# Changing a nanobody against a Dabb family protein

Target, a Dabb family protein from Betaproteobacteria: MAIKHIVLVKFNGEASEGKIAELSKAFAELQFKIKGITAFEAGVNESPEGLNRGLTHAFVMSFVDGAARDAYLPHEQHQAFVSNLKPYLDDVLVVDYSL

Starting nanobody, numbered sequentially along its chain: QVQLQESGGGLVEAGGSLRLSCLGSGLFFSILRLGWFRQAPGKEREFVASIDGSSGSTNYADSVKGRFTISRDNAKNTVYLQMSSLKPEDTAVYYCAGPNNNYRMVWGQGTQVTVSS

Folding the sequences together gives this model.
């Protein structure tokens, strides 16, 4: 069954607009490096309800199945990306679900 | 809205060459990195090559290094895949694709490449 992998983040004060664009591009480009990713999209929170709990950016990655998601998590290219992202985060929330 | 259209596929003998084109329409400058992928019958789609929309940096799958070259012509809104030393295992539908400025992958419709022995 296909998987949605939803990552919501709050960037800290070290993250310039340029750094955020760089990290967002790198996240999307994992599709060229890791098998089983079927879609990716990202955006800035625009909900007016104020219910985002300080999380400002959303990244949504789709996988062909659970095995692809499971292989993605320890993949060296994903881990390298996480190492580059993590210093710029104040908070992160991750939700996965099957389609 | 960006649309991608592949062309240049066909039947070619092993050892031969073929050039694929990926023509972008709409807001082609919004494609952050454009890549070629391929899918043989009964197999998963696999990465072939990519080129950065800004820097022009390239990456290749190990299976095609030294045989395939990706390039771009911004004036024509076109990315090329020059394939040489073709092998029967290169037989597949070839797709061009890349993330747009909202990071969503945009895919072409595909072009068939068949390498006969």
């Amino acid at each position: 069954m296909a998987i949605k992998h939803i990552v919501l983040v709050k960037f800290n004060g070290e993250a310039s607009e340029g750094k955020i664009a760089e990290l967002s591009k790198a996240f999307a480009e994992l599709q060229f490096k890791i098998k089983g990713i079927t879609a990716f999209e990202a955006g800035v929170n625009e909900s007016p309800e104020g219910l985002n709990r300080g999380l400002t950016h959303a990244f949504v990655m789709s996988f062909v199945d659970g095995a692809a998601r499971d292989a993605y998590l320890p993949h060296e290219q994903h881990q390298a990306f996480v190492s580059n992202l993590k210093p710029y985060l104040d908070d992160v929330l991750v939700v996965d679900y099957s389609l | 809205q960006v649309q991608l259209q592949e062309s240049g596929g066909g039947l070619v003998e092993a050892g031969g060459s073929l050039r694929l084109s990926c023509l972008g329409s709409g807001l082609f400058f919004s494609i952050l990195r454009l890549g070629w992928f391929r899918q043989a019958p009964g197999k998963e789609r696999e990465f072939v090559a990519s080129i950065d929309g800004s820097s022009g940096s390239t990456n290749y799958a190990d299976s095609v290094k030294g045989r395939f070259t990706i390039s771009r012509d911004n004036a024509k809104n076109t990315v090329y895949l020059q394939m040489s030393s073709l092998k029967p295992e290169d037989t597949a539908v070839y797709y061009c694709a890349g993330p747009n400025n909202n990071y969503r992958m945009v895919w072409g419709q595909g072009t068939q490449v068949t390498v006969s022995s």

Every structure and binding outcome here is a computational prediction, and none comes from an assay.

## G35E and G98S

In the G35E, G98S variant, the predicted interaction with the target is greatly weakened. These glycines, in the binder's CDR1 and CDR3, just graze the target's F32. The candidate has no reliable pose, perhaps because a side chain crowds that ring, so we keep the starting design as our parent sequence.

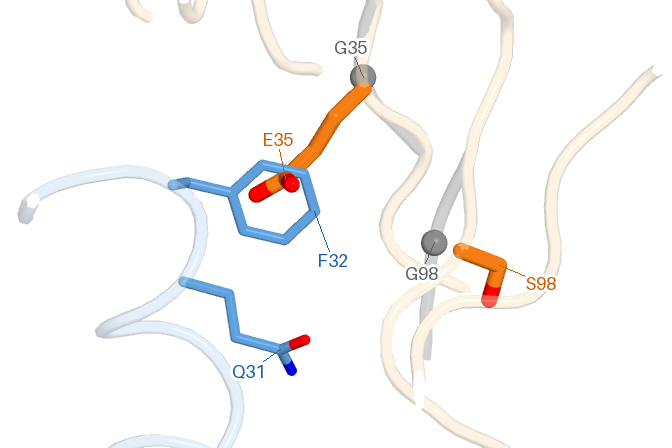
G35E and G98S, laid onto the parent's pose near Q31 and F32, with old side chains gray, new ones orange and target residues blue. In every panel, a dashed line is a polar contact in that particular model; the text counts only contacts that most of the models share.

## R33L and Y103F

Next we change the binder by R33L and Y103F, and what follows is a severe impairment of predicted binding. In CDR1, R33 lies against the target's E29 and F32 and forms a salt bridge with E29. In CDR3, Y103 nestles among the target's S24, K25, A28, F40 and A42. The changes remove a charge and a hydroxyl, but without a dependable pose we cannot apportion the loss.

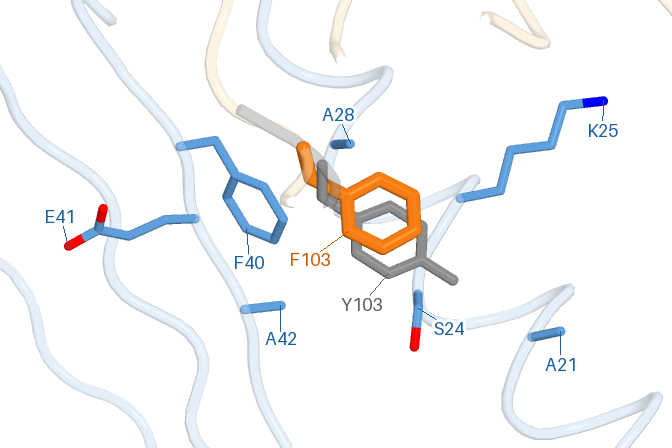
Y103F near the target's S24, K25, A28, F40 and A42.

## S50K and Y103K

With S50K and Y103K, the binder's modelled hold is far weaker. S50, in CDR2, rests against the target's F32, while Y103 covers a largely nonpolar patch. No convincing pose emerges, and a long, charged lysine is plausibly a poor fit for either place.

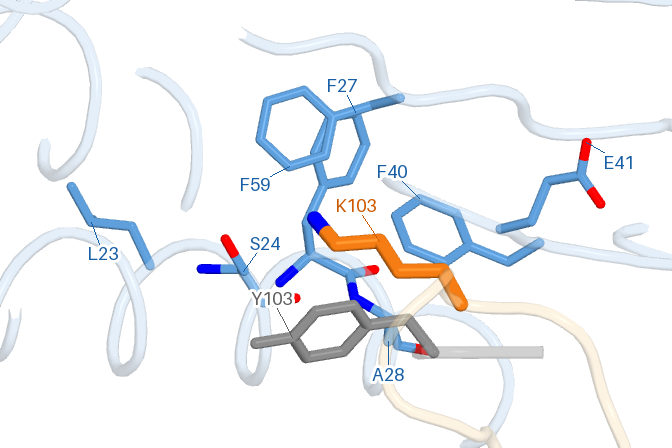
Y103K, laid onto the parent's pose near the target's S24, A28 and F40.

## R33I

For the R33I variant, the interface is predicted to bind much worse, with no settled pose. Isoleucine cannot pair with the target's E29 as arginine does, and it branches close to the backbone. Either charge or shape could matter here.

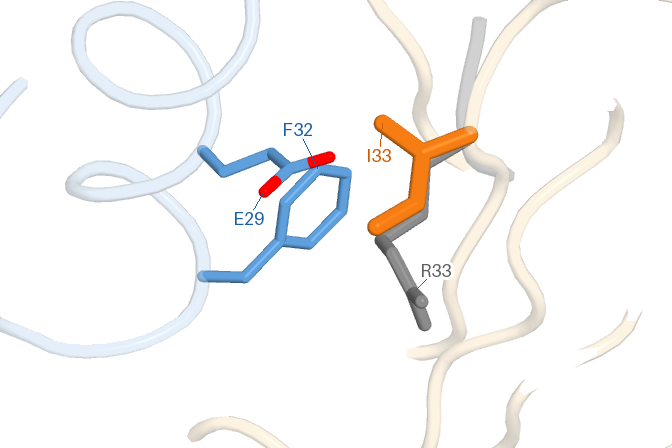
R33I beside the target's E29 and F32.

## G98L and N102E

Judged against the parent sequence, G98L with N102E confers greatly diminished predicted binding. In CDR3, G98 brushes the target's F32, and N102 brushes its E41 and A42. Leucine adds bulk, and glutamate could repel E41, but these are guesses because the candidate cannot be placed reliably.

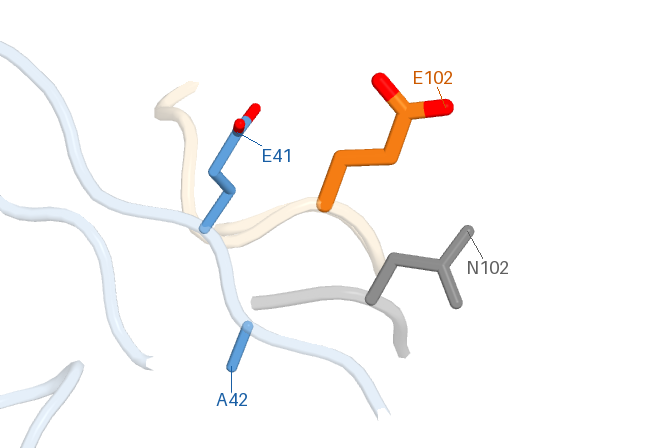
N102E, laid onto the parent's pose near the target's E41 and A42.

## R33K, S50T, G98A and P99V

In the R33K, S50T, G98A, P99V variant, the computed interaction is weakened. All of these positions border the target's F32, and P99, in CDR3, also meets its A28. The changes look mild, and lysine keeps the positive charge, yet together they leave the pose uncertain. Our parent sequence is still the starting design.

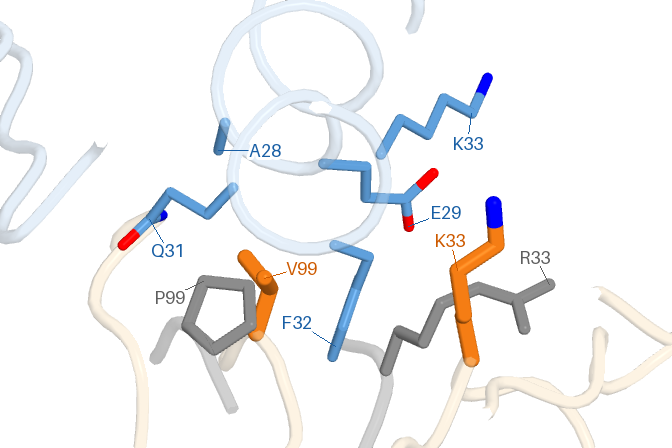
R33K and P99V near the target's A28, E29 and F32.

## R33L and P99L

Now we change the binder by R33L and P99L, and what follows is enhanced predicted binding. L33 gives up the salt bridge but still lies against the target's E29 and F32. L99 keeps the contact with A28 and trades F32 for E29.

Elsewhere, the binder's framework E44 gains a salt bridge to the target's K35. The backbone of the binder's Y103 gains a hydrogen bond to the target's Q31, while Y103 loses contact with K25. Replacing the rigid proline may let CDR3 settle differently on this helix, though neither change is tested alone. We carry both forward in a new parent sequence.

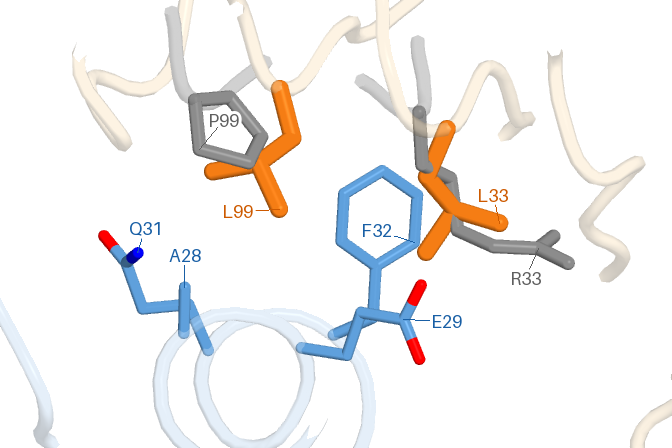
P99L and R33L against the target's A28, E29, Q31 and F32.

## L33R and L99F

With L33R and L99F, the binder's predicted hold is weaker. Arginine restores the salt bridge to the target's E29, and F99 reaches F32 as well as A28 and E29. The binder's Y103 returns to the target's K25 but loses its backbone hydrogen bond to Q31. Regaining the starting contacts is apparently not enough, and we keep the leucines.

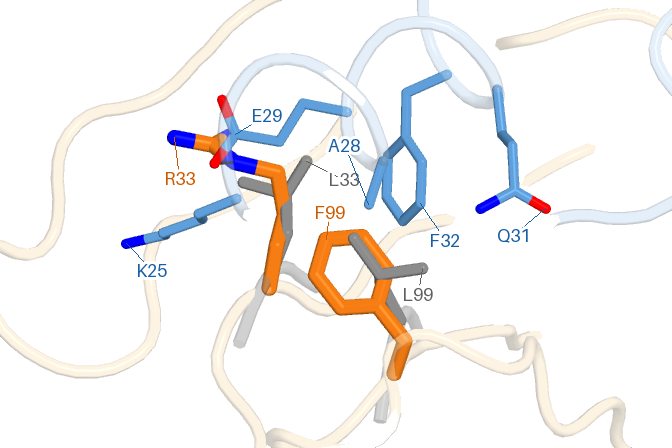
L99F and L33R near the target's A28, E29 and F32.

## G98I and L99M

For the G98I, L99M variant, the interface is modelled to bind worse. M99 meets the target's A28 and E29 just as leucine does, while I98 finds no lasting contact. The binder's E44 loses its salt bridge to the target's K35, and Y103 loses touch with A42, which suggests a shift in how the binder sits.

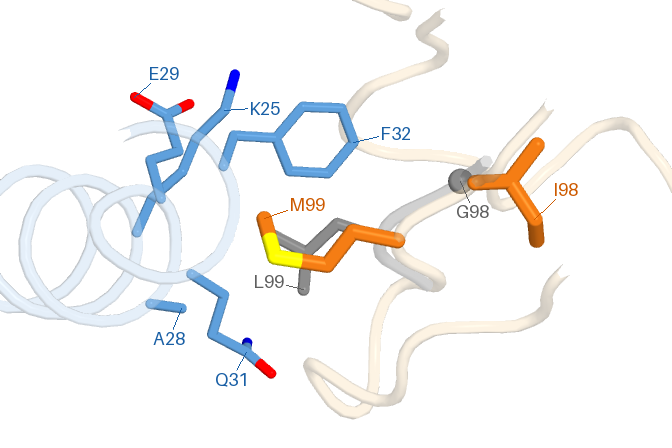
L99M and G98I near the target's A28, E29 and F32.

## D52V, G98V, R104I and M105Q

Against the parent sequence, D52V, G98V, R104I and M105Q confer sharply diminished predicted binding. The binder's D52, in CDR2, and R104, in CDR3, form salt bridges with the target's K25 and E41, which nonpolar replacements cannot do. M105 lies against the target's Q31 and F32, and G98 grazes F32. With no credible pose, we cannot separate the effects.

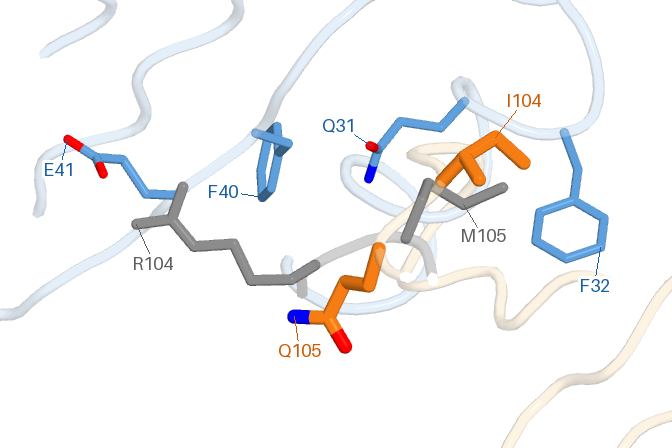
M105Q and R104I, laid onto the parent's pose near the target's Q31, F32, F40 and E41.

## I31L, N101D, N102R and Y103F

In the I31L, N101D, N102R, Y103F variant, the predicted interaction is strengthened. The binder's positions 31, in CDR1, and 101, in CDR3, have no stable contact before or after, and 102 still only skims the target's F40. F103 keeps tyrosine's contacts with S24, A28, F40 and A42, and the backbone hydrogen bond to Q31.

So the hydroxyl seems dispensable here, but the contacts do not explain the gain. All four changes enter the parent sequence. Notice that it now contains R33L and Y103F, the pair that fared so poorly in the starting design: context matters.

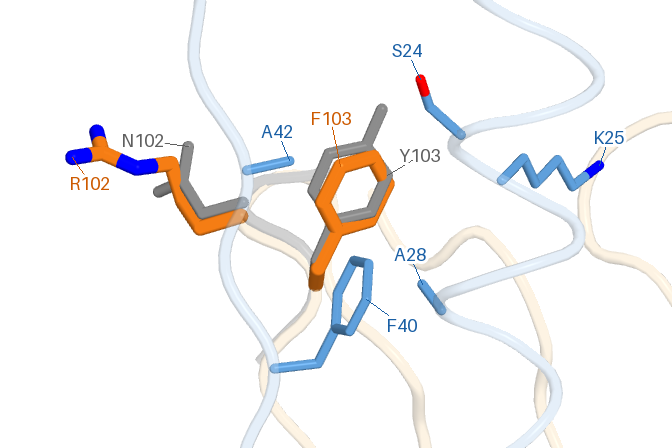
Y103F and N102R near the target's S24, A28, F40 and A42.

## L99F

We change the binder by L99F alone, and predicted binding is impaired. Phenylalanine keeps leucine's contacts with the target's A28 and E29 and adds F32. The extra contact brings no benefit, perhaps because a rigid ring fits this stretch of helix less comfortably. Leucine stays.

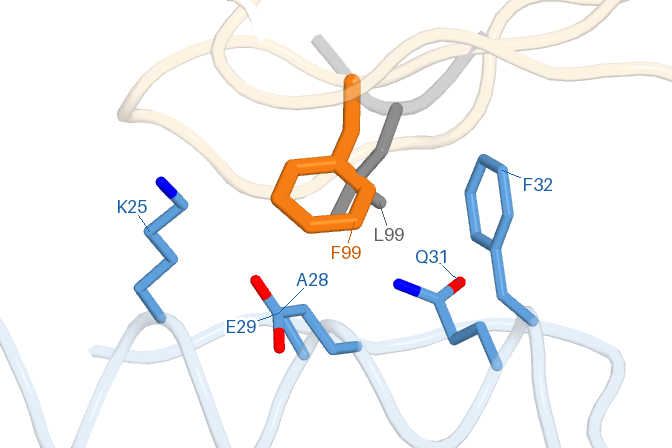
L99F against the target's A28, E29 and F32.

## L33R, L34M, G98T and R104Y

With L33R, L34M, G98T and R104Y, the binder's modelled hold is about the same. R33 regains its salt bridge to the target's E29 but approaches the like-charged K33 of the target. M34 and T98 graze F32 as their predecessors do, and Y104 swaps the E41 salt bridge for a light touch on F40 and E41.

Further off, the binder's E44 meets the target's V64, its F47 meets the target's K33, and its S50 hydrogen-bonds to the backbone of F32. Meanwhile the binder's L32 and D52 both let go of the target's K25, and F103 loses its hydrogen bond to Q31. Gains and losses appear to cancel, and the parent sequence stands.

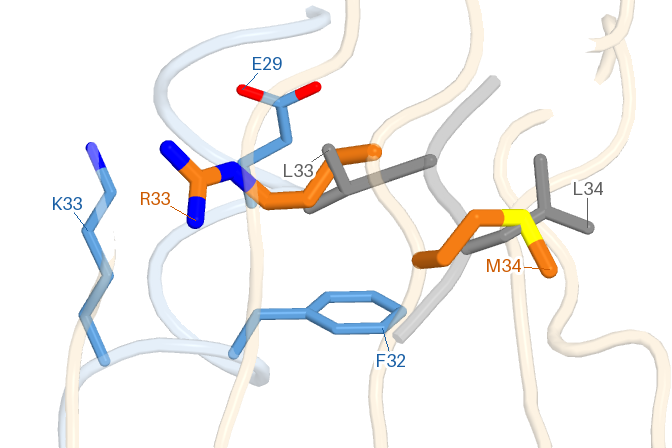
L33R and L34M near the target's E29, F32 and K33.

## F103Q

For the F103Q variant, the interface is predicted to bind far worse. Glutamine gains a hydrogen bond to the target's S24, keeps the backbone bond to Q31 and still touches S24, A28 and F40, but it loses A42. We can infer that this patch between helix and strand favors a broad aromatic ring over a flexible polar side chain.

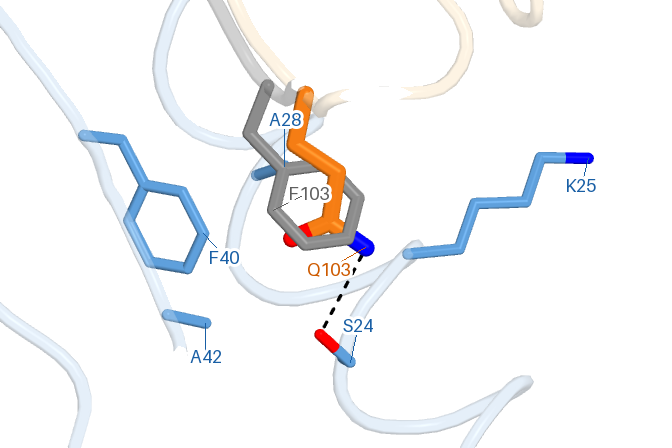
F103Q among the target's S24, A28, F40 and A42.

## S50L, L99Y, F103D and R104K

Judged against the parent sequence, S50L, L99Y, F103D and R104K confer much poorer computed binding, with no trustworthy pose. The binder's 50 and 99 grow bulkier against the target's helix, while lysine keeps the charge facing E41. Aspartate in place of the ring at 103 is a natural suspect, given the glutamine result, but it is not isolated.

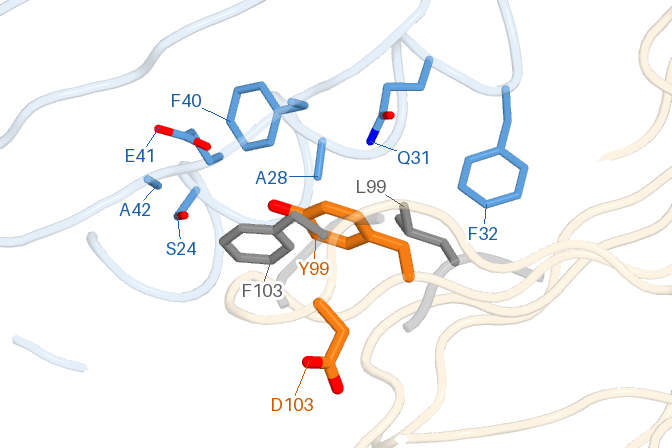
L99Y and F103D near the target's S24, A28, F32 and F40.

## L32D, L99Y, R102E and R104E

In the L32D, L99Y, R102E, R104E variant, the predicted interaction is drastically weakened. The binder loses the CDR1 leucine resting on the target's K25 and again takes a ring at 99. Both arginines become acids near the target's F40 and E41, so repulsion from E41 is possible, though the pose is too uncertain to tell.

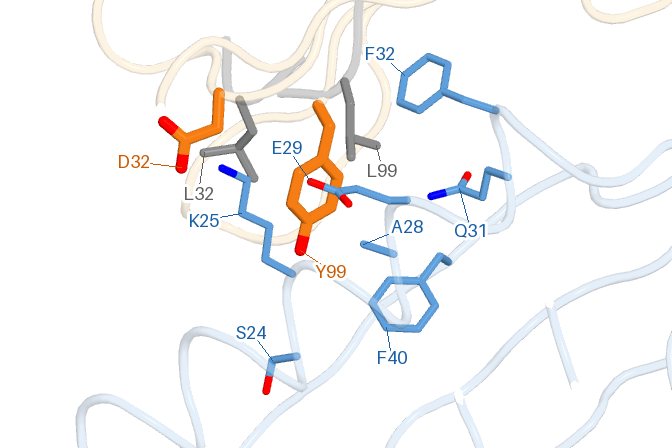
L99Y and L32D near the target's K25, A28 and E29.

## L34M, D52E, A97N and R104E

We change the binder by L34M, D52E, A97N and R104E, and a steep fall in predicted binding follows. L34 and A97 only brush the target's F32. D52 pairs with the target's K25 but also lies near E29, so a longer acid might clash, as might E104 facing E41. No firm pose is available to check either idea.

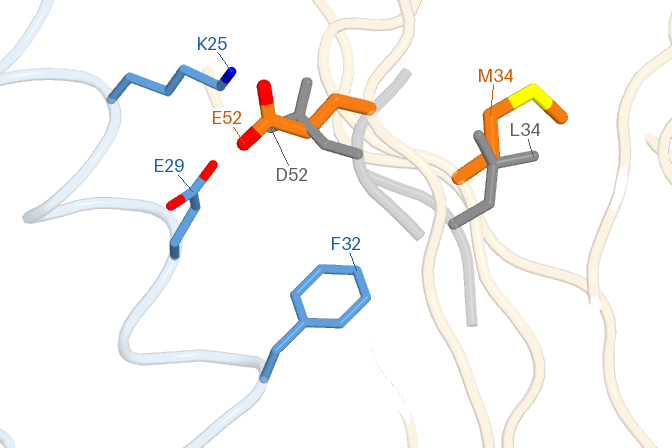
D52E and L34M near the target's K25, E29 and F32.

## N100D

With N100D, the binder's predicted hold is stronger. This CDR3 position has no steady contact with the target as either residue, and the binder's R104 actually loses its salt bridge to the target's E41. The contacts do not explain the improvement, though the new charge might influence the loop's shape. We carry N100D into the parent sequence.

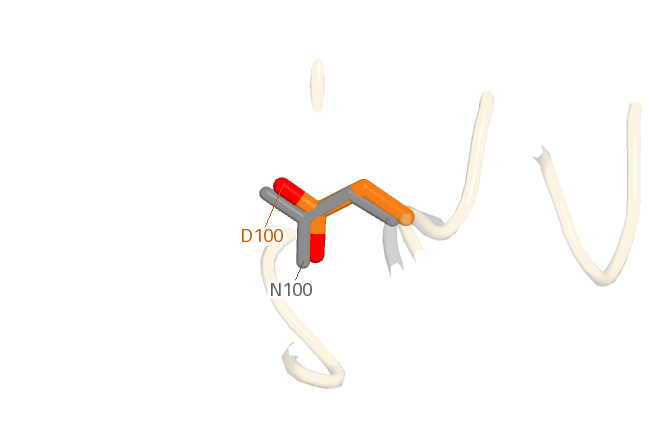
N100D, with no target residue close enough to draw.

## L33I, L34P, S50V and S54D

For the L33I, L34P, S50V, S54D variant, the interface is expected to bind much worse, and no clear pose remains. In the parent sequence, L33 and S50 lie against the target's F32, L34 grazes it, and S54 grazes K25. Proline could distort CDR1, and isoleucine and valine could fit badly beside the ring. We keep none of these changes.

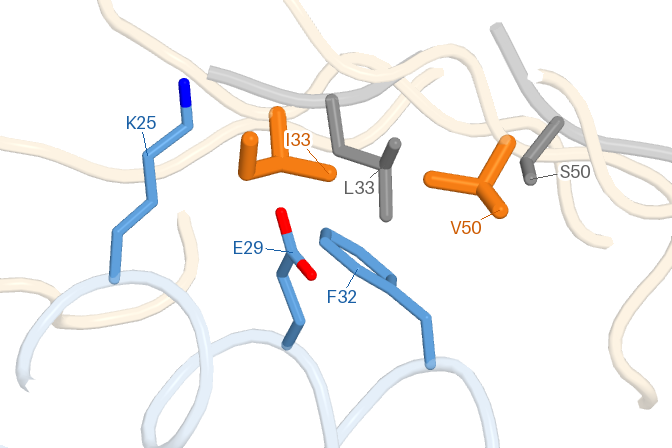
L33I and S50V near the target's K25, E29 and F32.

## What this target wants from a binder

The best design carries I31L, R33L, P99L, N100D, N101D, N102R and Y103F. It is predicted to bind far better than the starting nanobody, with a confidently modelled interface.

Its sequence: QVQLQESGGGLVEAGGSLRLSCLGSGLFFSLLLLGWFRQAPGKEREFVASIDGSSGSTNYADSVKGRFTISRDNAKNTVYLQMSSLKPEDTAVYYCAGLDDRFRMVWGQGTQVTVSS

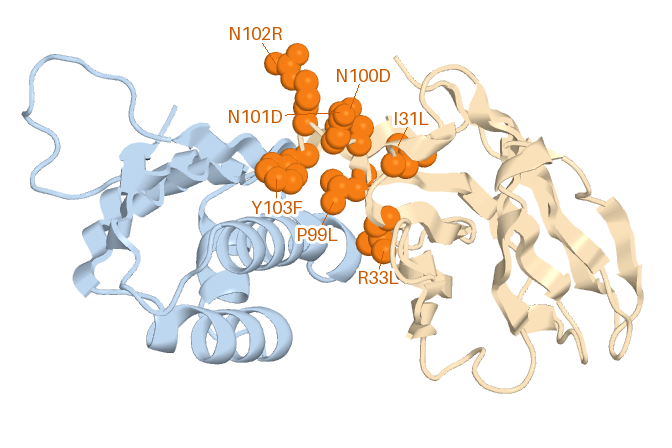
The final complex, with the target pale blue, the binder pale orange and the changed side chains as orange spheres.

The predictions favor a largely nonpolar grip on the target's helix. The target's F32 is surrounded by the binder's L33, S50 and M105 and the framework's F37 and F47. Leucine at 99 suits the target's A28 and E29, and an aromatic ring at 103 covers S24, A28, F40 and A42 while its backbone bonds to Q31.

Around that core, the binder's L32 rests on the target's K25, and its acidic D52 and E44 pair with K25 and K35. Salt bridges to the target's E29 and E41 appear optional. Aspartate is favored at the binder's 100, for reasons the contacts leave open.

The predictions argue against a polar or charged replacement for the ring at 103, a ring at 99, and isoleucine at 33. More tentatively, since these changes only come in groups, they favor keeping 35, 50 and 98 small and keeping acids away from the target's E41.